The target was an SRPBCC domain-containing protein from Dikarya.

Target sequence: MAPKIRSEIEISRPPAEVRSVFFDFSRYPEWHTGFNIAGHKGPETTKGDKLSVNAGGFKFSPTVLANSTEEFRWIGSIPYIFEGEHYFRFEESKQTPGGTTFINGEDFAGLLSFLYGPTWSSGKQTLNMFQAFNESLKKRVEGA

Starting nanobody, numbered sequentially along the chain: EVQLVESGGGLVQAGGSLRLSCVASGITFERLGQAWYRQPPGNERDWVATIALSSTYYADSVKGRFTVSRDNAKNTLYLQMNSLEPEDTATYYCWDPQEFIWGQGTLVTVSS

Predicted starting complex, target first:
């Protein structure tokens, strides 16, 4: 079974506000280290656009698959090692009235994708990075 | 802490050869797959070659000219580049999926 990494966090602000902070890529250094996105369309980023992403020192150029009010998704790959669809969701929370369930996950496929499974260091590091980003985003949005 | 260091780049005339090395330090596990990428001046990073388990794979633009190999005893990944062309000018990077890291790169300049 190909690995899936999924993390989520409850943010006590509406999805539109969470999205606004998320897509203000140039301000990420103000509130989070180790994840940077360049691609100067911000919220107008659309399917087919290539981004420049630096995640924990890993630099890659994913292609955007979707950008809707609820989901931003891209695909990146290392040919013949793995392919990953990374998604961010901005869902109206059923747990926190007026808030957001922010979901940060990745679906892996490919020959060595098992390295991103839960028992491998690369998989554990990836989940930890997602969780750290989620906490930083929550703090920024709620404290702004 | 795992680190990757590329070396072997330099200035070479078209038709020449270079051998790049990527030495990994801090490795405590068997390495299963590694890749070479390159970033031409002013362009995005392009995939060059992958070694995965016992198999090698190449971008069409380098097939027959480049050979990836590794020596796991030395924790070193190699890229033998033959019949170099000006289009091969780029900074070359290695990557390891198990440690989720890139090296700092080594510059190759191919003059016509």
């Amino acid at each position: 079974m190909a690995p899936k990494i999924r993390s989520e966090i409850e943010i006590s602000r509406p999805p539109a506000e969470v999205r606004s902070v998320f897509f203000d890529f140039s301000r990420y250094p103000e509130w989070h280290t180790g994840f940077n996105i360049a691609g100067h369309k911000g919220p107008e980023t659309t399917k087919g656009d290539k981004l420049s992403v630096n995640a924990g020192g890993f630099k890659f150029s994913p292609t955007v698959l979707a950008n809707s009010t609820e989901e931003f998704r891209w695909i990146g790959s290392i040919p013949y090692i793995f392919e990953g669809e990374h998604y961010f969701r901005f869902e109206e929370s059923k747990q926190t009235p007026g808030g957001t369930t922010f979901i940060n996950g990745e679906d892996f496929a490919g020959l060595l994708s098992f390295l991103y499974g839960p028992t491998w260091s690369s998989g554990k590091q990836t989940l930890n990075m997602f969780q750290a980003f989620n906490e930083s985003l929550k703090k920024r949005v709620e404290g702004a | 802490e795992v680190q990757l260091v590329e070396s072997g780049g330099g200035l070479v005339q078209a038709g020449g050869s270079l051998r790049l090395s990527c030495v990994a330090s801090g490795i405590t596990f068997e390495r299963l797959g590694q890749a070479w990428y390159r970033q031409p001046p002013g362009n995005e990073r392009d995939w060059v070659a992958t070694i995965a388990l016992s198999s090698t794979y190449y971008a069409d633009s380098v097939k027959g000219r480049f050979t990836v190999s590794r020596d796991n005893a030395k924790n070193t990944l190699y890229l033998q580049m033959n019949s170099l062309e000006p289009e091969d000018t780029a900074t070359y990077y290695c990557w390891d999926p198990q440690e989720f890291i890139w090296g700092q790169g080594t510059l190759v300049t191919v003059s016509s």

All structures and binding effects described here were predicted by computation, and none was measured.

Trial 1 introduced L32T in the binder's CDR1 and E99V in its CDR3, and the variant was predicted to bind more weakly than the starting design. The mutations replaced a leucine with a smaller polar residue and removed a negative charge. Neither design could be placed reliably on the target, so no contact explained the difference. The starting design remained the running best.

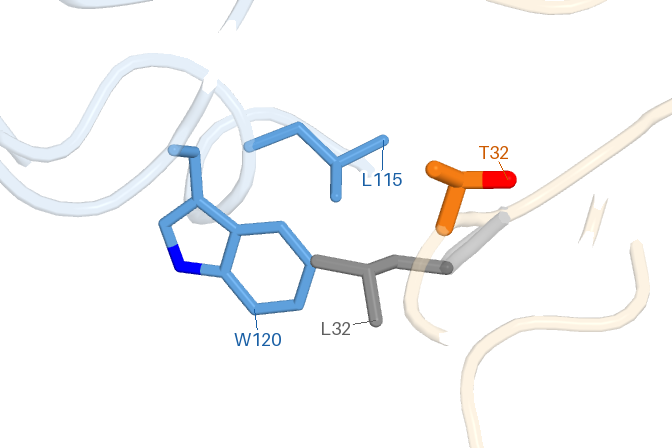
L32T near target L115 and W120, with the old binder laid onto the new pose, the old side chain in gray, the new one in orange and target residues in blue. Throughout, dashed lines are the polar contacts of just the one model drawn; a bond that most other predictions lack is treated as absent in the text.

Trial 2 combined L32M with L53I in CDR2, and the pair was computed to be unfavorable. Both mutations preserved hydrophobic character while altering shape, since methionine is more flexible than leucine and isoleucine branches closer to the backbone. The binding geometry stayed uncertain, and both leucines were retained.

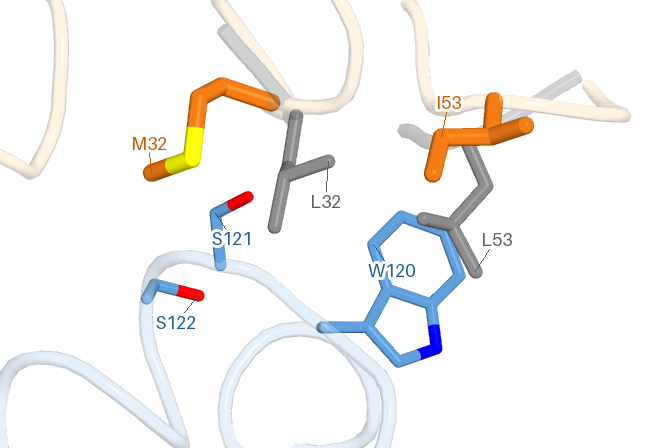
L32M and L53I with target W120, S121 and S122, the old binder superimposed on the new pose.

In trial 3, the single CDR3 mutation W95Y gave a design predicted to bind worse. Tyrosine offered a smaller aromatic ring and a hydroxyl group, but without a dependable model of the complex, neither could be assigned a partner. The mutation was set aside.

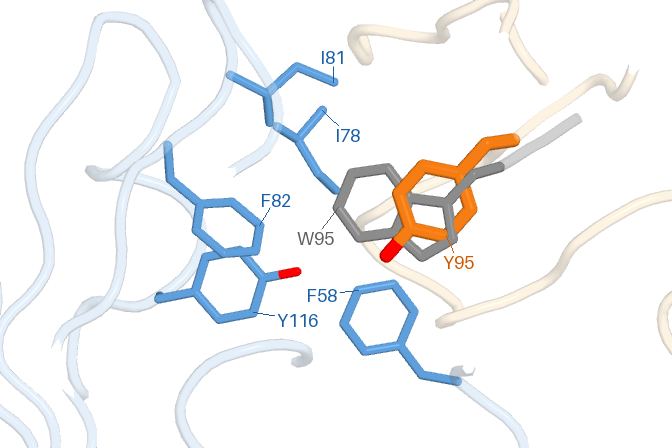
W95Y among target F58, I78, I81, F82 and Y116.

Trial 4 made P97S and F100Y in CDR3, and binding was predicted to weaken. Serine lifted the backbone restraint of proline, and both mutations added hydroxyl groups. The binder still had no well-defined placement from which to infer a cause, and the running best was unchanged.

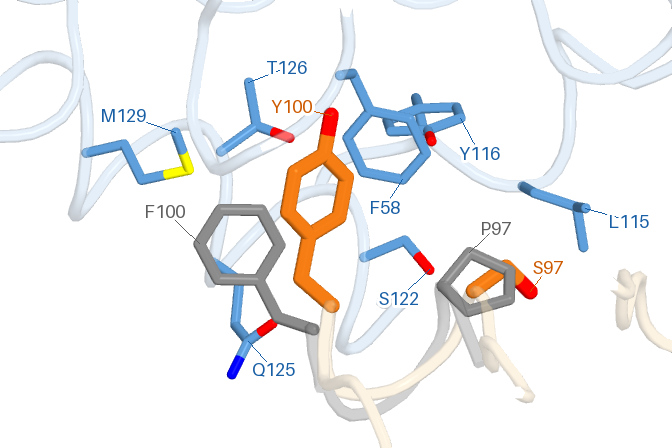
P97S and F100Y with target residues including F58, L115, Y116 and S122, the old binder laid onto the new pose.

Trial 5 tested Q98P in CDR3, which was computed to be unfavorable. It exchanged a flexible polar residue for a second proline directly after binder P97. This may have restricted the loop awkwardly, although the poses were too uncertain to show it. Glutamine stayed.

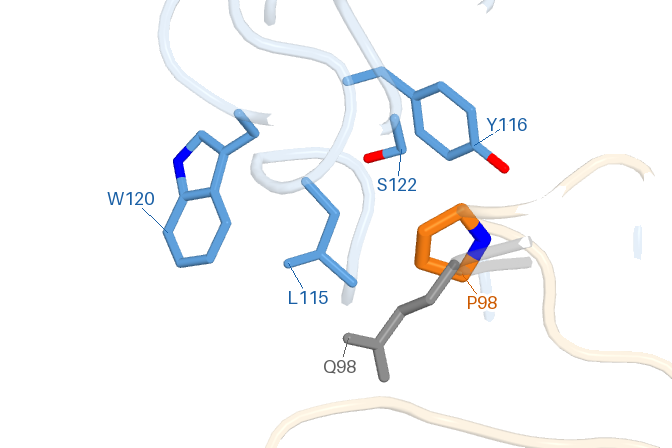
Q98P beside target L115, Y116, W120 and S122.

Trial 6 paired G33T in CDR1 with A52P in CDR2, and the variant was predicted to bind worse. Each mutation narrowed the backbone conformations available to its loop. Once again no trustworthy contacts were available to explain the result, and neither mutation was kept.

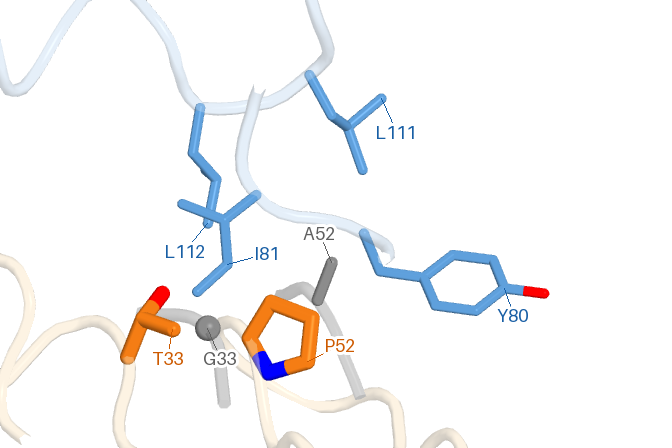
G33T and A52P with target Y80, I81, L111 and L112.

Trial 7 brought together F29T in CDR1 and I101F in CDR3, and the design was predicted to bind more tightly. The binder now adopted a credible pose, yet the mutated residues took little direct part in it. Binder T29 made no persistent contact, and F101 only grazed target Q125. The benefit may have been indirect, perhaps through loop conformation, and could not be assigned to either mutation alone. Both were carried forward in the new running best.

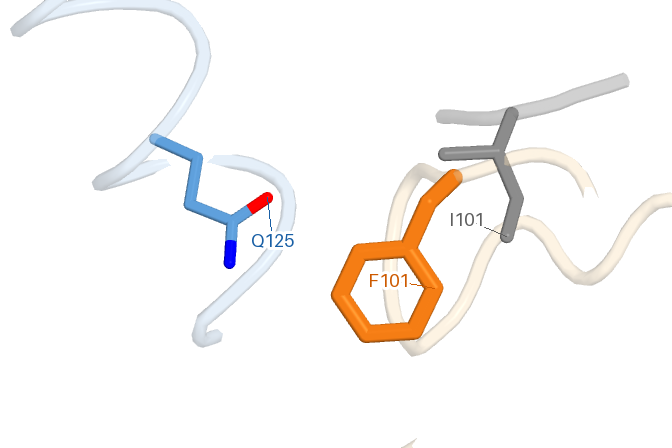
I101F next to target Q125.

Trial 8 applied Q98P to this new background, and the variant was predicted to bind more weakly. Binder Q98 had rested against target L115 and formed a hydrogen bond from its backbone to target S121. With proline, the complex lost its defined geometry. Proline has no backbone NH and allows few backbone angles, so it may have been incompatible with the loop as it then stood, with P97 beside it. The running best kept Q98.

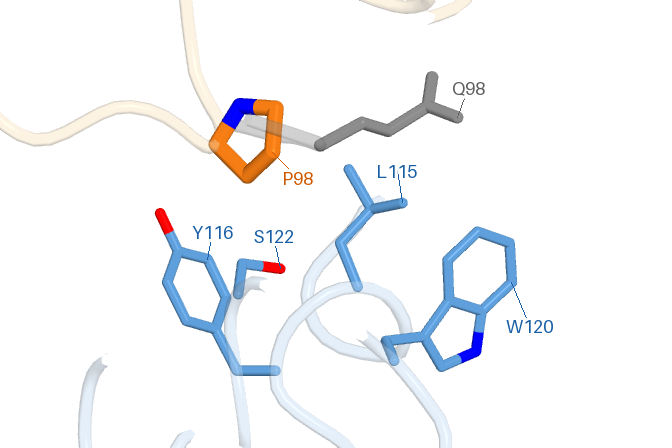
Q98P with target L115, Y116, W120 and S122.

In trial 9, G33W and P97Q were together computed to be strongly unfavorable. Binder G33 had lain just within reach of target I81 and L112. Binder P97 had nestled against target I81, L115 and Y116, its backbone hydrogen-bonded to target S122. The variant could not be positioned with confidence and was discarded. Tryptophan may have been too large for a space occupied by glycine, or glutamine too polar for its mostly hydrophobic surroundings, but the trial did not separate these possibilities.

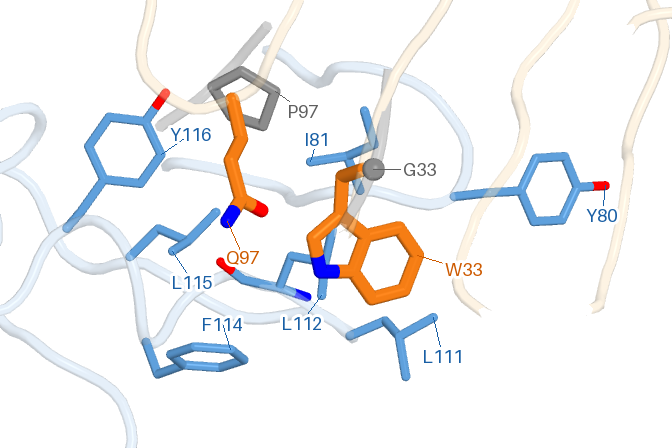
G33W and P97Q laid onto the earlier design's pose, with target residues including I81, L112, L115 and Y116.

Trial 10 introduced L32V and E99Y, and predicted binding was essentially unchanged. Binder L32 had contacted target L112 and F114, whereas the shorter valine met target L112 and L115. Position 99 only brushed target Q125, whether it held glutamate or tyrosine. Elsewhere, binder F100 lost its contact with target Y116. The hydrophobic contacts appeared to have been rearranged without net benefit, and the running best stood.

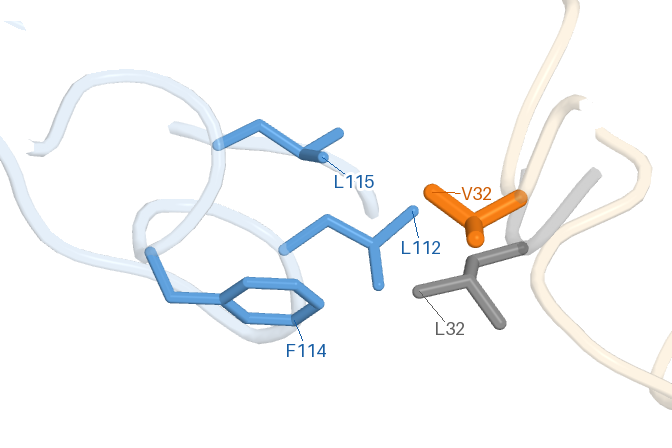
L32V against target L112, F114 and L115.

Trial 11 combined T50I in CDR2 with Q98Y, and the design was predicted to bind far worse. Binder T50 had served a double purpose, hydrogen-bonding to the backbone of target P79 while lying against target Y80 and I81. Isoleucine shares threonine's branched shape but lacks the hydroxyl that can satisfy an exposed backbone group. Q98Y meanwhile put a bulky ring where glutamine had engaged target L115 and S121. Either change could have contributed, and the variant, which had no reliable pose, was dropped.

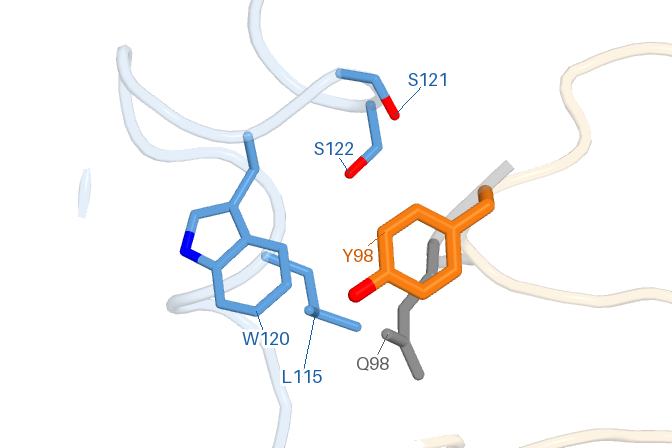
Q98Y laid onto the earlier design's pose, near target L115, W120, S121 and S122.

Trial 12 made W95Y and P97A, and the variant was predicted to bind better. Binder W95 had sat against target I78, I81 and F82. Tyrosine retained I78 and I81, reached F58 in place of F82, and formed a hydrogen bond to target Y116, thus matching both the nonpolar surface and a polar group within it. Binder A97 gave up proline's contacts with target L115 and Y116 but preserved the contact with I81 and the backbone hydrogen bond to S122. The backbone of binder Q98 also gained a hydrogen bond to target S122.

W95Y alone had been computed to be unfavorable in the starting design, so any benefit from it apparently depended on P97A, on the mutations of trial 7, or on both. Y95 and A97 entered the running best together.

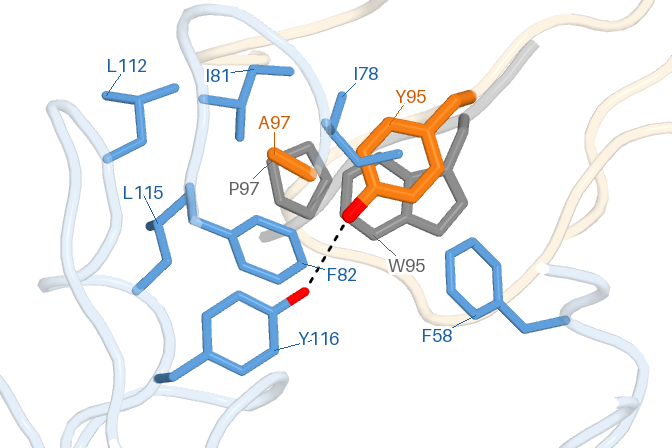
W95Y and P97A among target residues including F58, I78, I81, F82 and Y116.

Trial 13 returned to Q98P, and the design was predicted to bind more tightly. Binder Q98 had touched target L115 and bonded through its backbone to S122, whereas the proline ring fitted against target L115, Y116 and S122. The backbone hydrogen bonds from binder positions 97 and 98 disappeared. At the same time, binder L32 gained contact with target L115, and binder F100 exchanged target M129 for F82.

Better nonpolar packing seemed to outweigh the lost hydrogen bonds. The background differed from that of trial 8 only by W95Y and P97A, and one plausible reading was that the loop could accommodate P98 once the preceding residue was no longer proline. The mutation was carried forward.

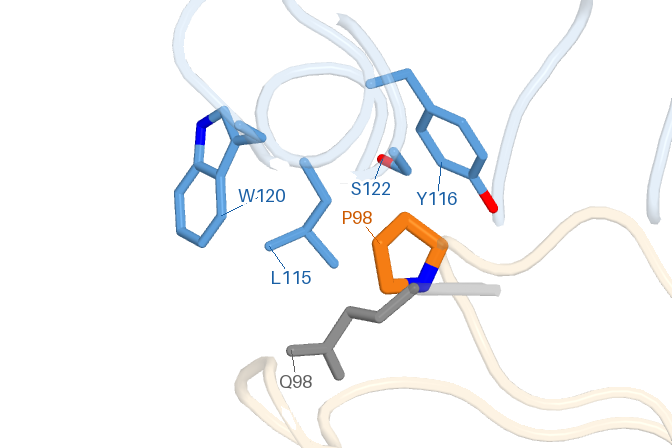
Q98P alongside target L115, Y116, W120 and S122.

In trial 14, P98I and F100T were computed to be highly unfavorable. Binder I98 still lay against target L115 but lost proline's packing with Y116 and S122, forming backbone hydrogen bonds to target S121 and S122 instead. Binder F100 had occupied an aromatic cluster of target F58, F82 and Y116, while threonine touched target S122 and hydrogen-bonded to Q125. Binder A97 recovered its backbone bond to target S122, and framework residue Y37 lost its bond to the backbone of target S77. The new polar interactions apparently could not replace the packing of the two rings, and neither mutation was retained.

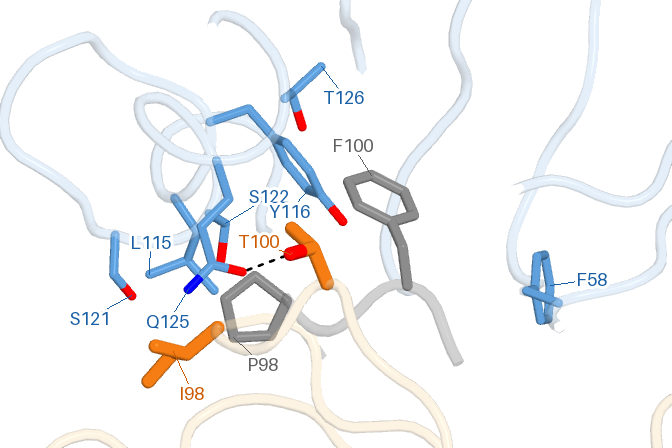
P98I and F100T with target residues including F58, L115, Y116, S122 and Q125.

Trial 15 tested Y95Q with F100A, and the variant was predicted to bind much more weakly. Between them, the two binder rings had contacted target F58, I78, I81, F82 and Y116. Without them, no convincing pose remained. Glutamine can form hydrogen bonds but lacks tyrosine's broad face, and alanine leaves most of a phenylalanine's space empty. The result suggested that this aromatic pair anchored the interface, without revealing each residue's share. The running best kept both rings.

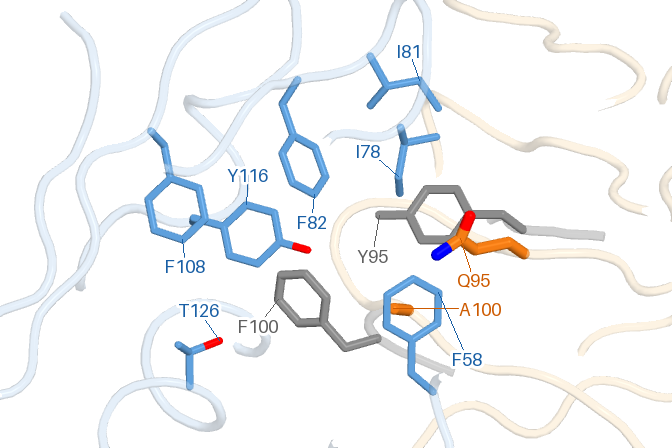
Y95Q and F100A amid target residues including F58, I78, I81, F82 and Y116.

Trial 16 paired E30P in CDR1 with L53Y, and the design was predicted to bind far worse. Binder E30 had made no lasting contact, whereas proline met target W120. Tyrosine at position 53 lay against target L111 and L112, just as leucine had. Away from both sites, binder W102 lost its hydrogen bond to the backbone of target K59. The local contacts did little to explain so large a decline, and the pair was rejected.

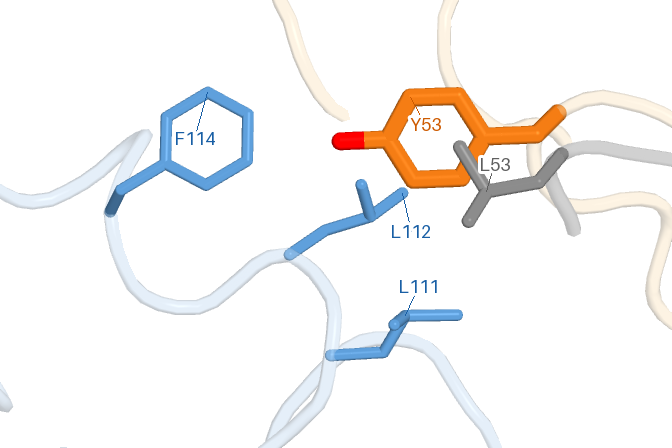
L53Y beside target L111, L112 and F114.

Trial 17 made E30P alone, which was computed to be strongly unfavorable. Proline again reached target W120, and binder W102 again lost its bond to target K59. In addition, binder L32 parted from target L115, and binder E44 lost its hydrogen bond to target S52. Stiffening CDR1 or removing its glutamate may have shifted the binder at the expense of distant interactions. E30P was thus sufficient for a large predicted loss, leaving the effect of L53Y alone unknown. Glutamate was retained.

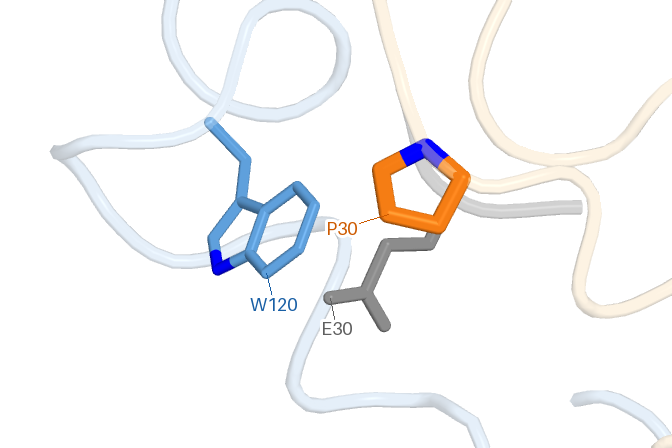
E30P next to target W120.

Trial 18 introduced Q34D in CDR1, and the variant was predicted to bind much more weakly. Binder Q34 had made only glancing contact with target I81, yet with aspartate the binder no longer had a dependable pose. That slight contact did not account for the effect. A negative charge near a hydrophobic surface may have been costly to shield from water, or the shorter side chain may have disturbed the nanobody's own structure. The mutation was not kept.

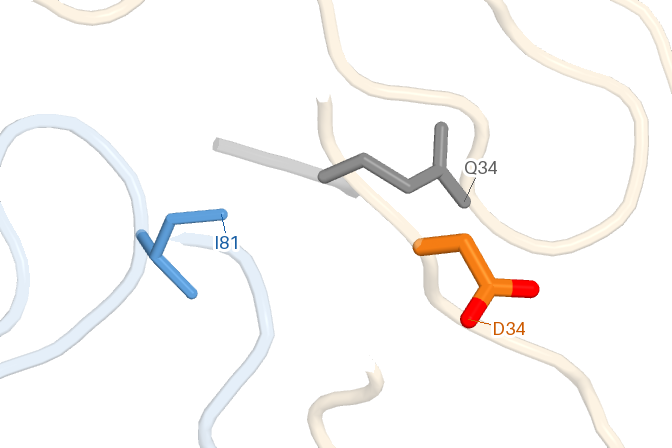
Q34D near target I81.

The best design overall came from trial 13 and carried F29T, W95Y, P97A, Q98P and I101F. It was predicted to bind far better than the starting nanobody, although confidence in its modelled interface was only moderate.

Final sequence: EVQLVESGGGLVQAGGSLRLSCVASGITTERLGQAWYRQPPGNERDWVATIALSSTYYADSVKGRFTVSRDNAKNTLYLQMNSLEPEDTATYYCYDAPEFFWGQGTLVTVSS

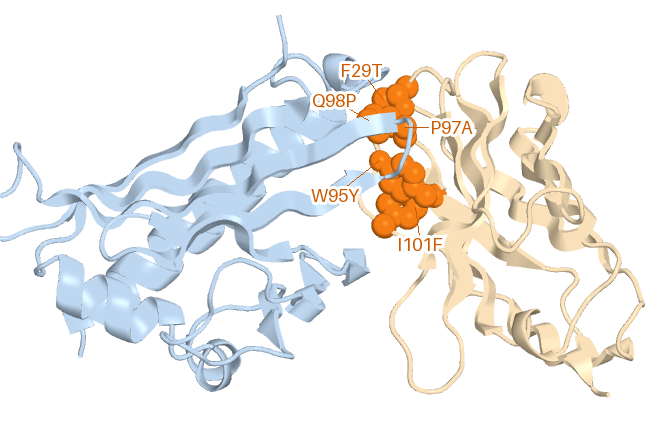
The whole final complex, with the target in pale blue, the binder in pale orange and the side chains that differ from the start as orange spheres.

Against this target, the predictions favored a largely hydrophobic interface centered on CDR3. Binder position 95 was suited by a tyrosine that lay against target F58, I78 and I81 and hydrogen-bonded to Y116, and position 100 by a phenylalanine among target F58, F82 and Y116. Proline at binder position 98 fitted target L115, Y116 and S122, but was favored only once Y95 and A97 were present. Binder T29 and F101 were favored as a pair despite having little direct contact.

Around this center, the preferred model used binder leucines 32 and 53 to cover the target patch of L111, L112, F114 and L115. The target stretch from S77 to I81 was met by the binder's aromatic Y37, W47 and Y57 and its small T50, with Y37 and T50 also hydrogen-bonding to the target backbone. Binder W102 contacted target F58 and bonded to the backbone of K59, while binder E44 bonded to target S52 and S61. Binder R45 lay against the like-charged target K59, a possible liability that no trial tested.

The predictions argued against proline at binder position 30 and aspartate at 34. With less certainty about the individual mutations, they also disfavored removing the rings at 95 and 100, replacing T50 with isoleucine, and placing bulky residues at 33 or 98. They favored preserving the close fit of aromatic and aliphatic surfaces, even where giving it up brought additional hydrogen bonds.